# Reading a nanobody interface on an archaeal DUF2118 protein

The surface this nanobody covers is a patch of strands and loops on a DUF2118 domain-containing protein from Archaea. It offers exposed backbone, a tyrosine ring and a mix of acidic and basic side chains.

Target sequence: MEKLPKLYVETTQEECVKDGKTLAECVVIMGNVEVWLKENEELPDFIDPSRAKFLKREVYDRFYLYVDRTEQKMTADVILVLPDGRTRIYLKKGDELMILPVEGFTKTLIANVGNRVRTGDAFAAVTTRKGEVHYLKPPKTGTVVFIDEITNRPHYLYYILPEE

Starting nanobody: EVQLVESGGGLVKPGGSLRLSCAASGRISSRSSLAWFRQAPGKEREFVSAINWDGSTYYADSVKGRFTISRDNAKNSLYLQMNSLRAEDTAVYYCAATGPGINSPVAESYEYWGQGTLVTVSS

Folding the sequences together gives this model.
Amino acid sequence: MEKLPKLYVETTQEECVKDGKTLAECVVIMGNVEVWLKENEELPDFIDPSRAKFLKREVYDRFYLYVDRTEQKMTADVILVLPDGRTRIYLKKGDELMILPVEGFTKTLIANVGNRVRTGDAFAAVTTRKGEVHYLKPPKTGTVVFIDEITNRPHYLYYILPEE
Amino acid sequence: EVQLVESGGGLVKPGGSLRLSCAASGRISSRSSLAWFRQAPGKEREFVSAINWDGSTYYADSVKGRFTISRDNAKNSLYLQMNSLRAEDTAVYYCAATGPGINSPVAESYEYWGQGTLVTVSS
């Protein structure tokens, strides 16, 4: 059973901390210092809240709320912790993403979140009604940060952070 | 194409010091993490140290306090200062880089790898 990534989204101090204690699972960043706090934990004394940036735990499937699909850009700073618990992906407000649809009679997802996909690599495959197979490849090399399953069309959207 | 080239390996006595360098040719993203891994004979490649694009540094427990990672963005270079060397530090040391925005001690997260430089710590 594959675990989902953990999502943390930039927010205000008030959403994370009240009376020196966290209201939710949060990440607090001040300069090069990162503090990972569970709900109801004390904010360490060395953290000056007025100089800190706060990120609050969010449901991973809501990642799409922090992306402007028209401009294809992040609308907030975000941290993803991959299921290994050790790999972290840092996205900044204004980062451009490739948002790539997967549409077809049948659809096979090849790349998973956290996978790097090169221009020569397929991230998904689709078939026509007659069974012809088409491999979908990204226009640029990048890292998959989210895959959105949509009830309408397209049936899937890959969100990929391009390498450059 | 990105190429990473390590240098500075060699033979050193226990307690000695070495400084490893890694020069990049080509363009690595300004938001990539740079790291050192090492592999001793008969062992799996292991994480040594990483430095993020913001200057944050990370170290394996076995090297904390003895090794210092640094980067020079203007020269597109990565360094590892190794002090108080021990026999168990003997290994081939590899320079590696991630794609943008990734911080990981897991070798599979690194796209670009150097060919390695041998460090031998021996009496």

Every structure and outcome here is computed, not measured. Each mutant is compared with the template, meaning the best design so far. Residues are numbered sequentially along each chain, not by an antibody scheme.

## 1. What does S109→D do in CDR3?

Result: Predicted binding is sharply reduced. S109 only grazes target T87, and with aspartate the model cannot place the nanobody reliably. The new charge may be unwelcome near target D84.

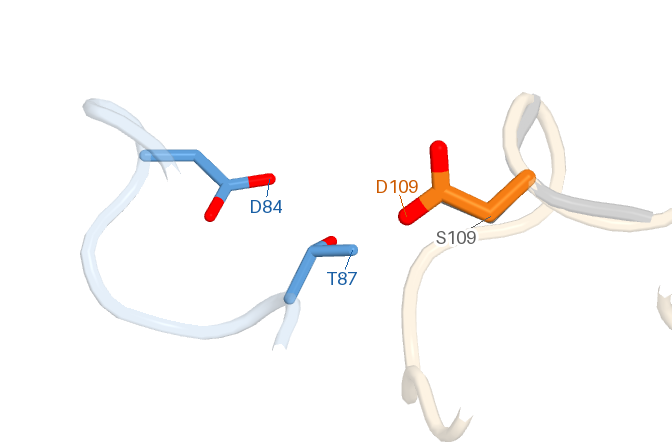
S109→D laid onto the template's pose near target D84 and T87, with the old side chain gray, the new one orange and target residues blue. Dashes in these pictures mark polar contacts in a single prediction; the text counts only contacts that most of the models share.

## 2. How does G101→N fare in CDR3?

Result: The mutant ranks lower. G101 makes a backbone-to-backbone hydrogen bond with target Y90, and the asparagine version finds no dependable pose. Such a close approach to a strand may favor having no side chain.

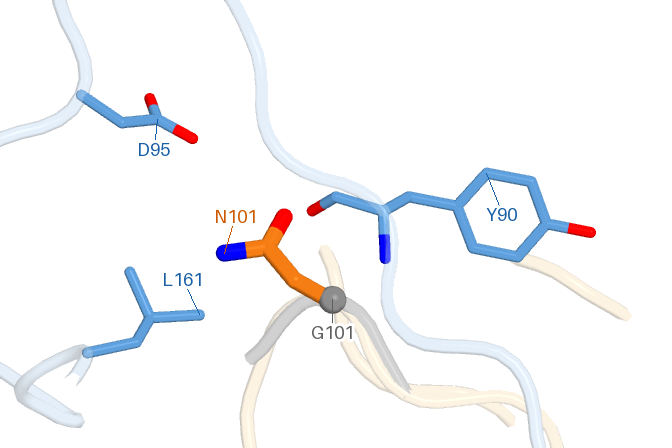
G101→N with target Y90, D95 and L161.

## 3. What happens with W53→L in CDR2?

Result: The edit is predicted to destabilize the complex greatly. W53 rests against target Y90, while leucine leaves the binding mode uncertain. A smaller, branched side chain probably cannot replace the broad aromatic face.

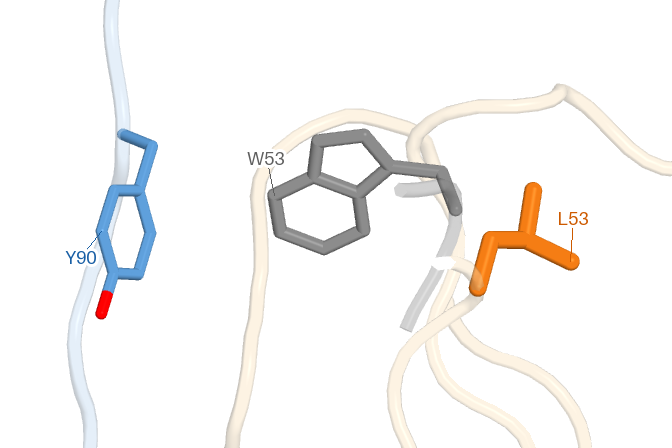
W53→L beside target Y90.

## 4. What comes of S104→T + Y112→W?

Result: Predicted binding is essentially unchanged, and the template stays. In CDR3, threonine keeps serine's hydroxyl, along with its hydrogen bond and packing with target T87. Tryptophan loses Y112's hydrogen bond and packing with target E163, at no evident net cost to the pair.

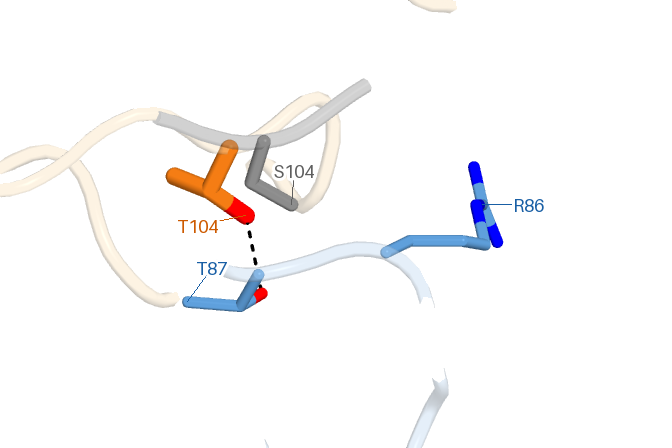
S104→T with target R86 and T87.

## 5. How does D54→R play out in CDR2?

Result: It ranks higher and becomes the template. Aspartate merely brushes target N32, whereas arginine lies against target I29 and forms a salt bridge with target E34. The gain could come from these contacts, from removing an acid near that glutamate, or both.

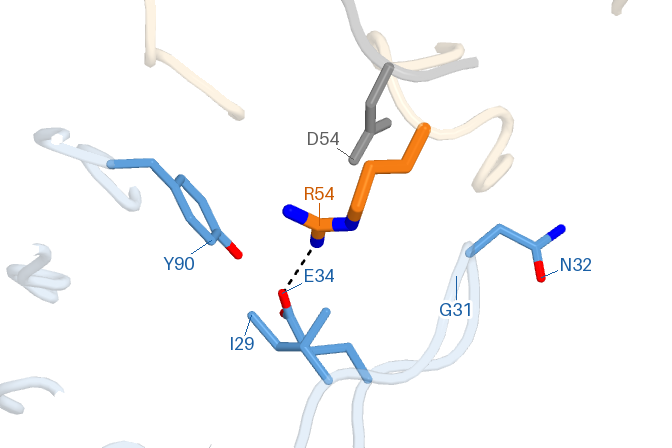
D54→R with target I29, N32 and E34.

## 6. What about Y58→D + S104→G?

Result: This mutant is less likely to bind, by the model. In CDR2, position 58 loses a faint contact with target R88, and S56 loses its hydrogen bond to the backbone of target N32. Glycine at 104 gives up the hydrogen bond to target T87. Either edit could contribute.

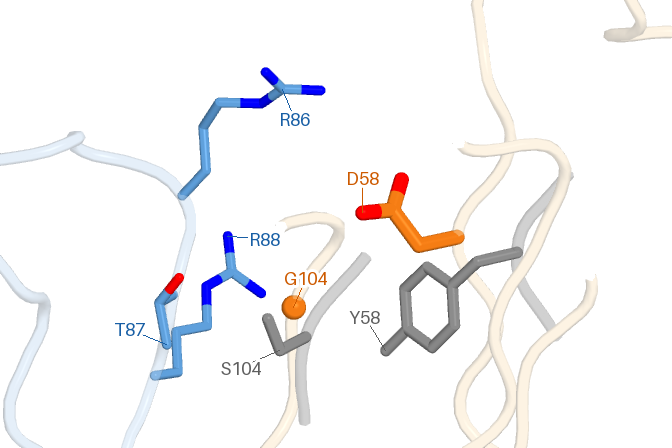
Y58→D + S104→G with target R86, T87 and R88.

## 7. Where does R54→V + S56→D rank?

Result: It ranks far lower. Valine touches target N32 in place of arginine's contacts with target I29 and E34, while D56 loses serine's bond to the target backbone. CDR2 also becomes more negative near an acidic residue, a plausible shared penalty.

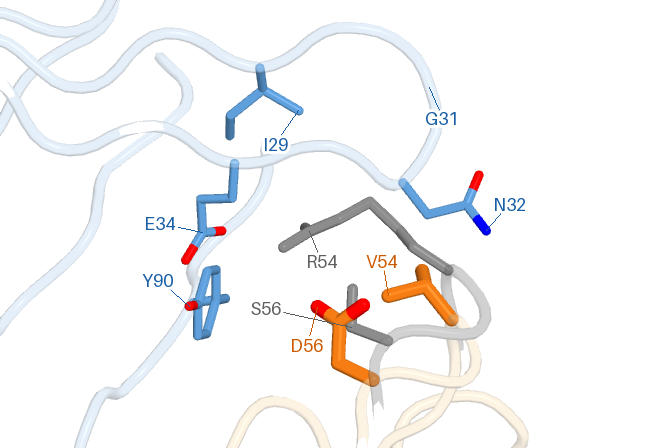
R54→V + S56→D with target I29, N32 and E34.

## 8. What does R54→L change?

Result: Predicted binding is reduced. Leucine settles against target N32, without the salt bridge to target E34 or the contact with target I29. A purely hydrophobic side chain seems a poor match for this largely polar spot.

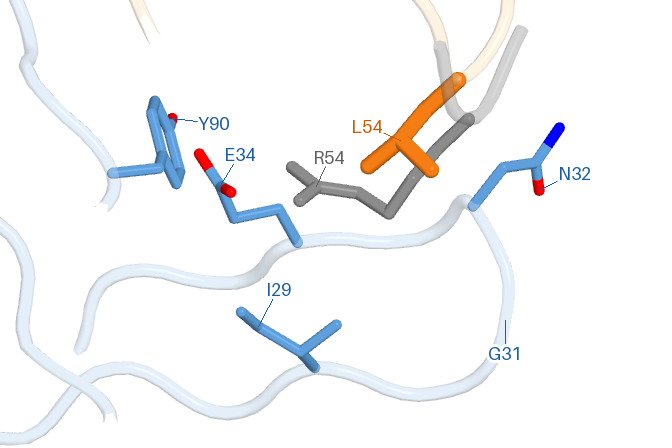
R54→L with target I29, N32 and E34.

## 9. How does S104→G fare alone?

Result: It is predicted to destabilize the complex strongly. Glycine only skims target R86 and T87, losing serine's hydrogen bond and packing with the latter. Since threonine is tolerated in mutant 4, the hydroxyl probably matters. The contacts do not explain the milder drop when Y58→D is also present.

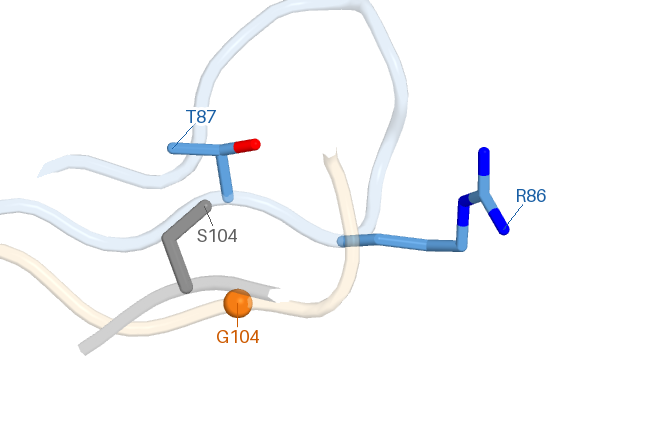
S104→G with target R86 and T87.

## 10. What follows from R54→D + S104→D?

Result: The model finds this mutant much less likely to bind. No reliable pose emerges. One edit restores the lower-ranked acid near target E34, and the other replaces the hydroxyl that bonds to target T87, so their shares cannot be separated.

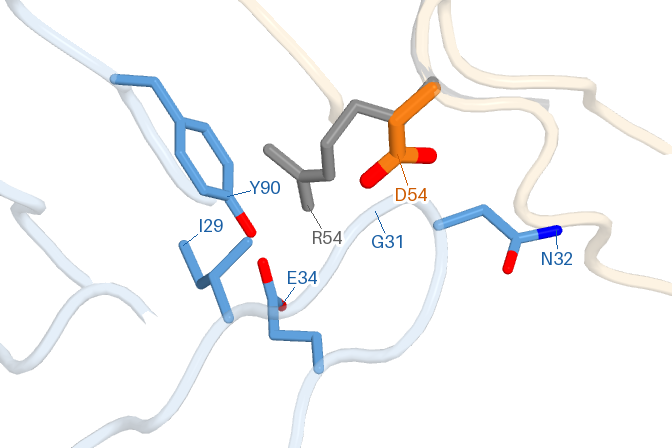
R54→D laid onto the template's pose near target I29, N32 and E34.

## 11. What does N103→Y + E108→Q do in CDR3?

Result: Predicted binding is improved, and both edits join the template. Tyrosine keeps position 103's backbone-to-backbone hydrogen bond with target R88, while glutamine drops E108's slight contact with target R116. Elsewhere, the nanobody's R54 gains a hydrogen bond to the backbone of target G31. The contacts at the edited sites do not explain the gain, and neither edit can take sole credit.

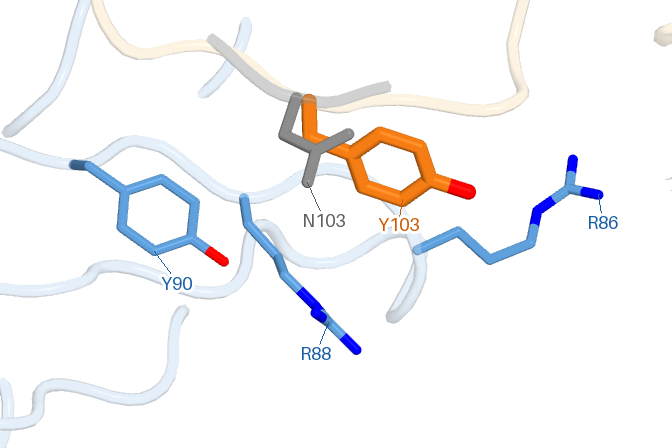
N103→Y with target R86, R88 and Y90.

## 12. How does G101→N fare on this template?

Result: Once again it ranks lower. Asparagine keeps the backbone bond with target Y90, adds another hydrogen bond to it, and presses against target Y90 and L161. The nanobody's Y103 also gains contact with target R88. However, its R54 loses target I29 and G31, and its E111 stops packing against target E163. Making room for a side chain may shift the rest of the interface.

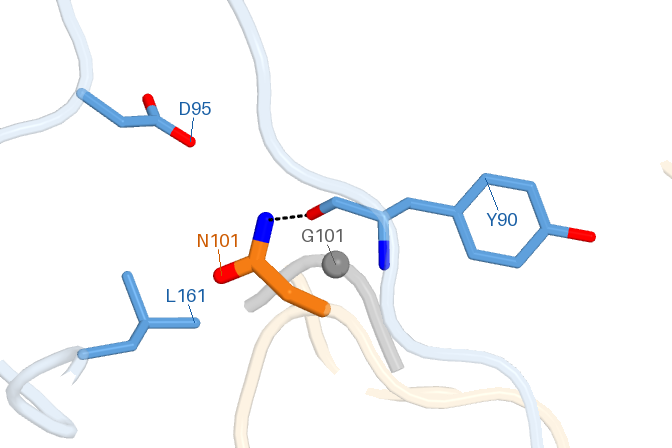
G101→N with target Y90, D95 and L161.

## 13. What happens with S56→E?

Result: Predicted binding is greatly reduced. Serine's hydrogen bond to the backbone of target N32 gives way to a negative charge close to target E34. The nanobody's R54 also loses its bond to target G31, though Y103 gains contact with target R88. Repulsion is a likely cause, consistent with mutant 7.

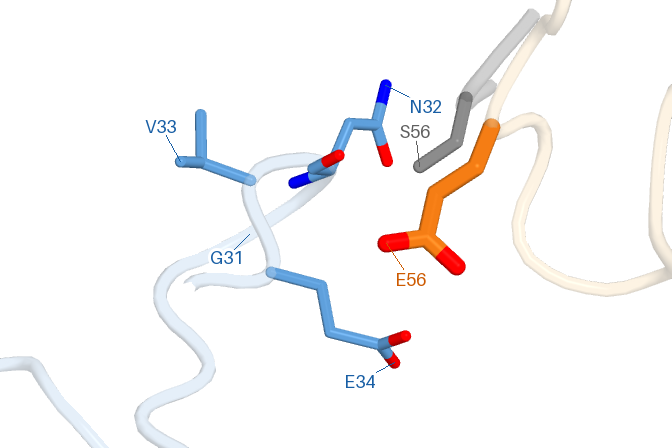
S56→E with target G31, N32 and E34.

## 14. What does R31→A do in CDR1?

Result: The mutant ranks far lower. In the template, R31 forms a salt bridge with target D95, lies along target K92 and hydrogen-bonds to the backbone of target Y90. Alanine has neither the reach nor the charge for this, and the pose becomes uncertain.

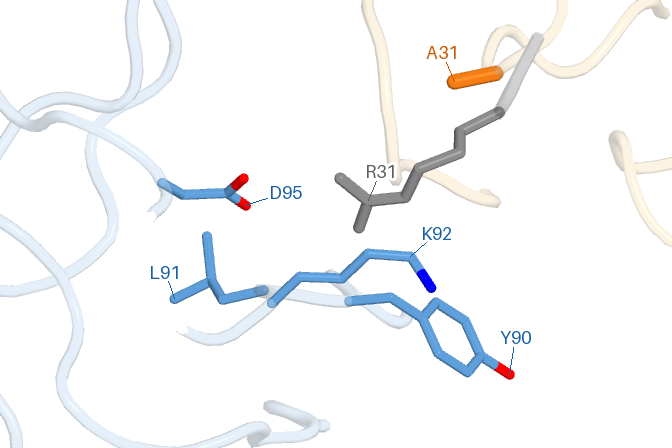
R31→A with target Y90, K92 and D95.

## 15. And what about R31→K?

Result: This too is far less likely to bind, by the model. Lysine keeps the charge but yields no trustworthy pose. Arginine's forked guanidinium group is probably needed to engage target D95 and the backbone of target Y90 at once.

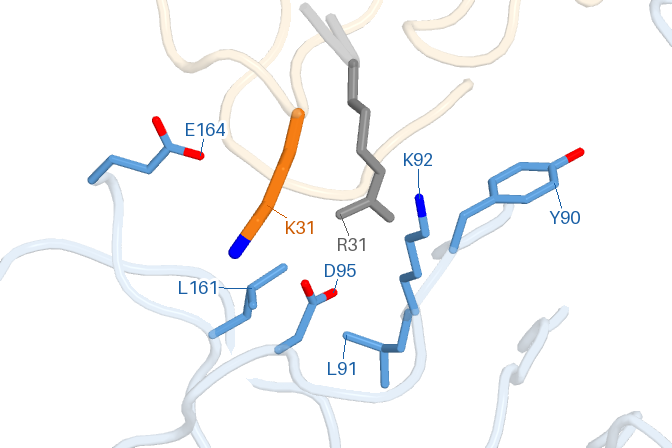
R31→K with target Y90, K92 and D95.

## 16. Where does R54→N rank?

Result: It ranks about level, and the template keeps arginine. Asparagine leans on target N32 in place of contacts with target I29, G31 and E34. The salt bridge therefore looks dispensable. Leucine touches the same target residue yet ranks lower on an earlier template, which suggests that being polar without being acidic is what counts.

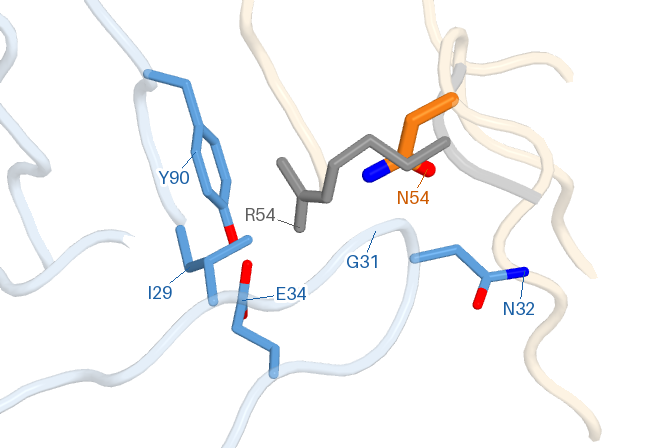
R54→N with target I29, G31, N32 and E34.

## 17. What comes of E111→Y in CDR3?

Result: The edit is predicted to stabilize the complex and is carried forward. Glutamate forms a salt bridge with target R116 but sits near the like charge of target E163. Tyrosine keeps the packing against both and adds a hydrogen bond to target T143. That bond and the relief from repulsion plausibly outweigh the lost salt bridge.

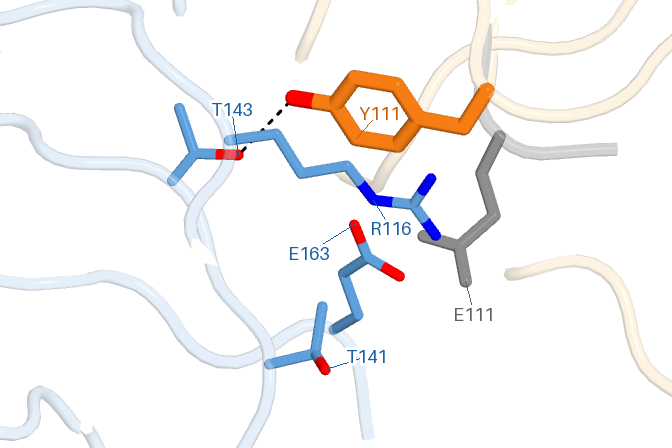
E111→Y with target R116, T143 and E163.

## What does this target want from a binder?

The best design overall is mutant 17, carrying D54→R + N103→Y + E108→Q + E111→Y. It ranks far higher than the start, and its interface is predicted with confidence.

Final nanobody: EVQLVESGGGLVKPGGSLRLSCAASGRISSRSSLAWFRQAPGKEREFVSAINWRGSTYYADSVKGRFTISRDNAKNSLYLQMNSLRAEDTAVYYCAATGPGIYSPVAQSYYYWGQGTLVTVSS

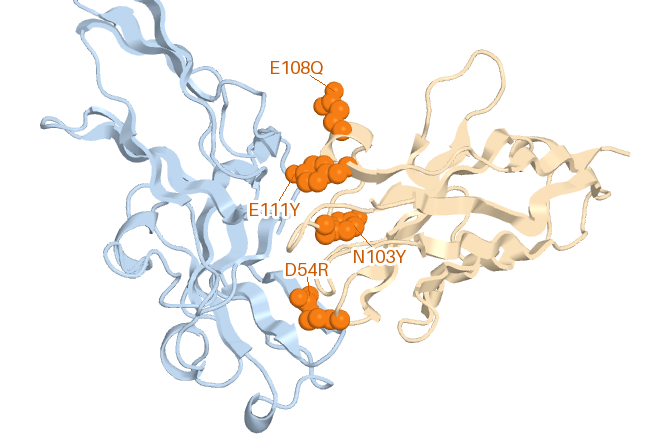
The final complex, with the target pale blue, the nanobody pale orange and side chains that differ from the start as orange spheres.

The predictions favor a CDR3 whose backbone pairs with target R88 and Y90 through positions 103 and 101, with glycine at 101. Two side chains appear to anchor this arrangement: arginine at 31, reaching target D95, and tryptophan at 53, against target Y90.

Around that core, they favor small hydroxyl side chains: serine at 56 for the backbone of target N32, and serine at 109 plus serine or threonine at 104 for target T87. Position 54 does best with arginine or asparagine. At 111, between opposite target charges, neutral tyrosine is preferred to glutamate.

The predictions argue against acids at 54, 56 and 109, leucine at 53 or 54, asparagine at 101 and glycine at 104. At 31, even lysine is a poor substitute.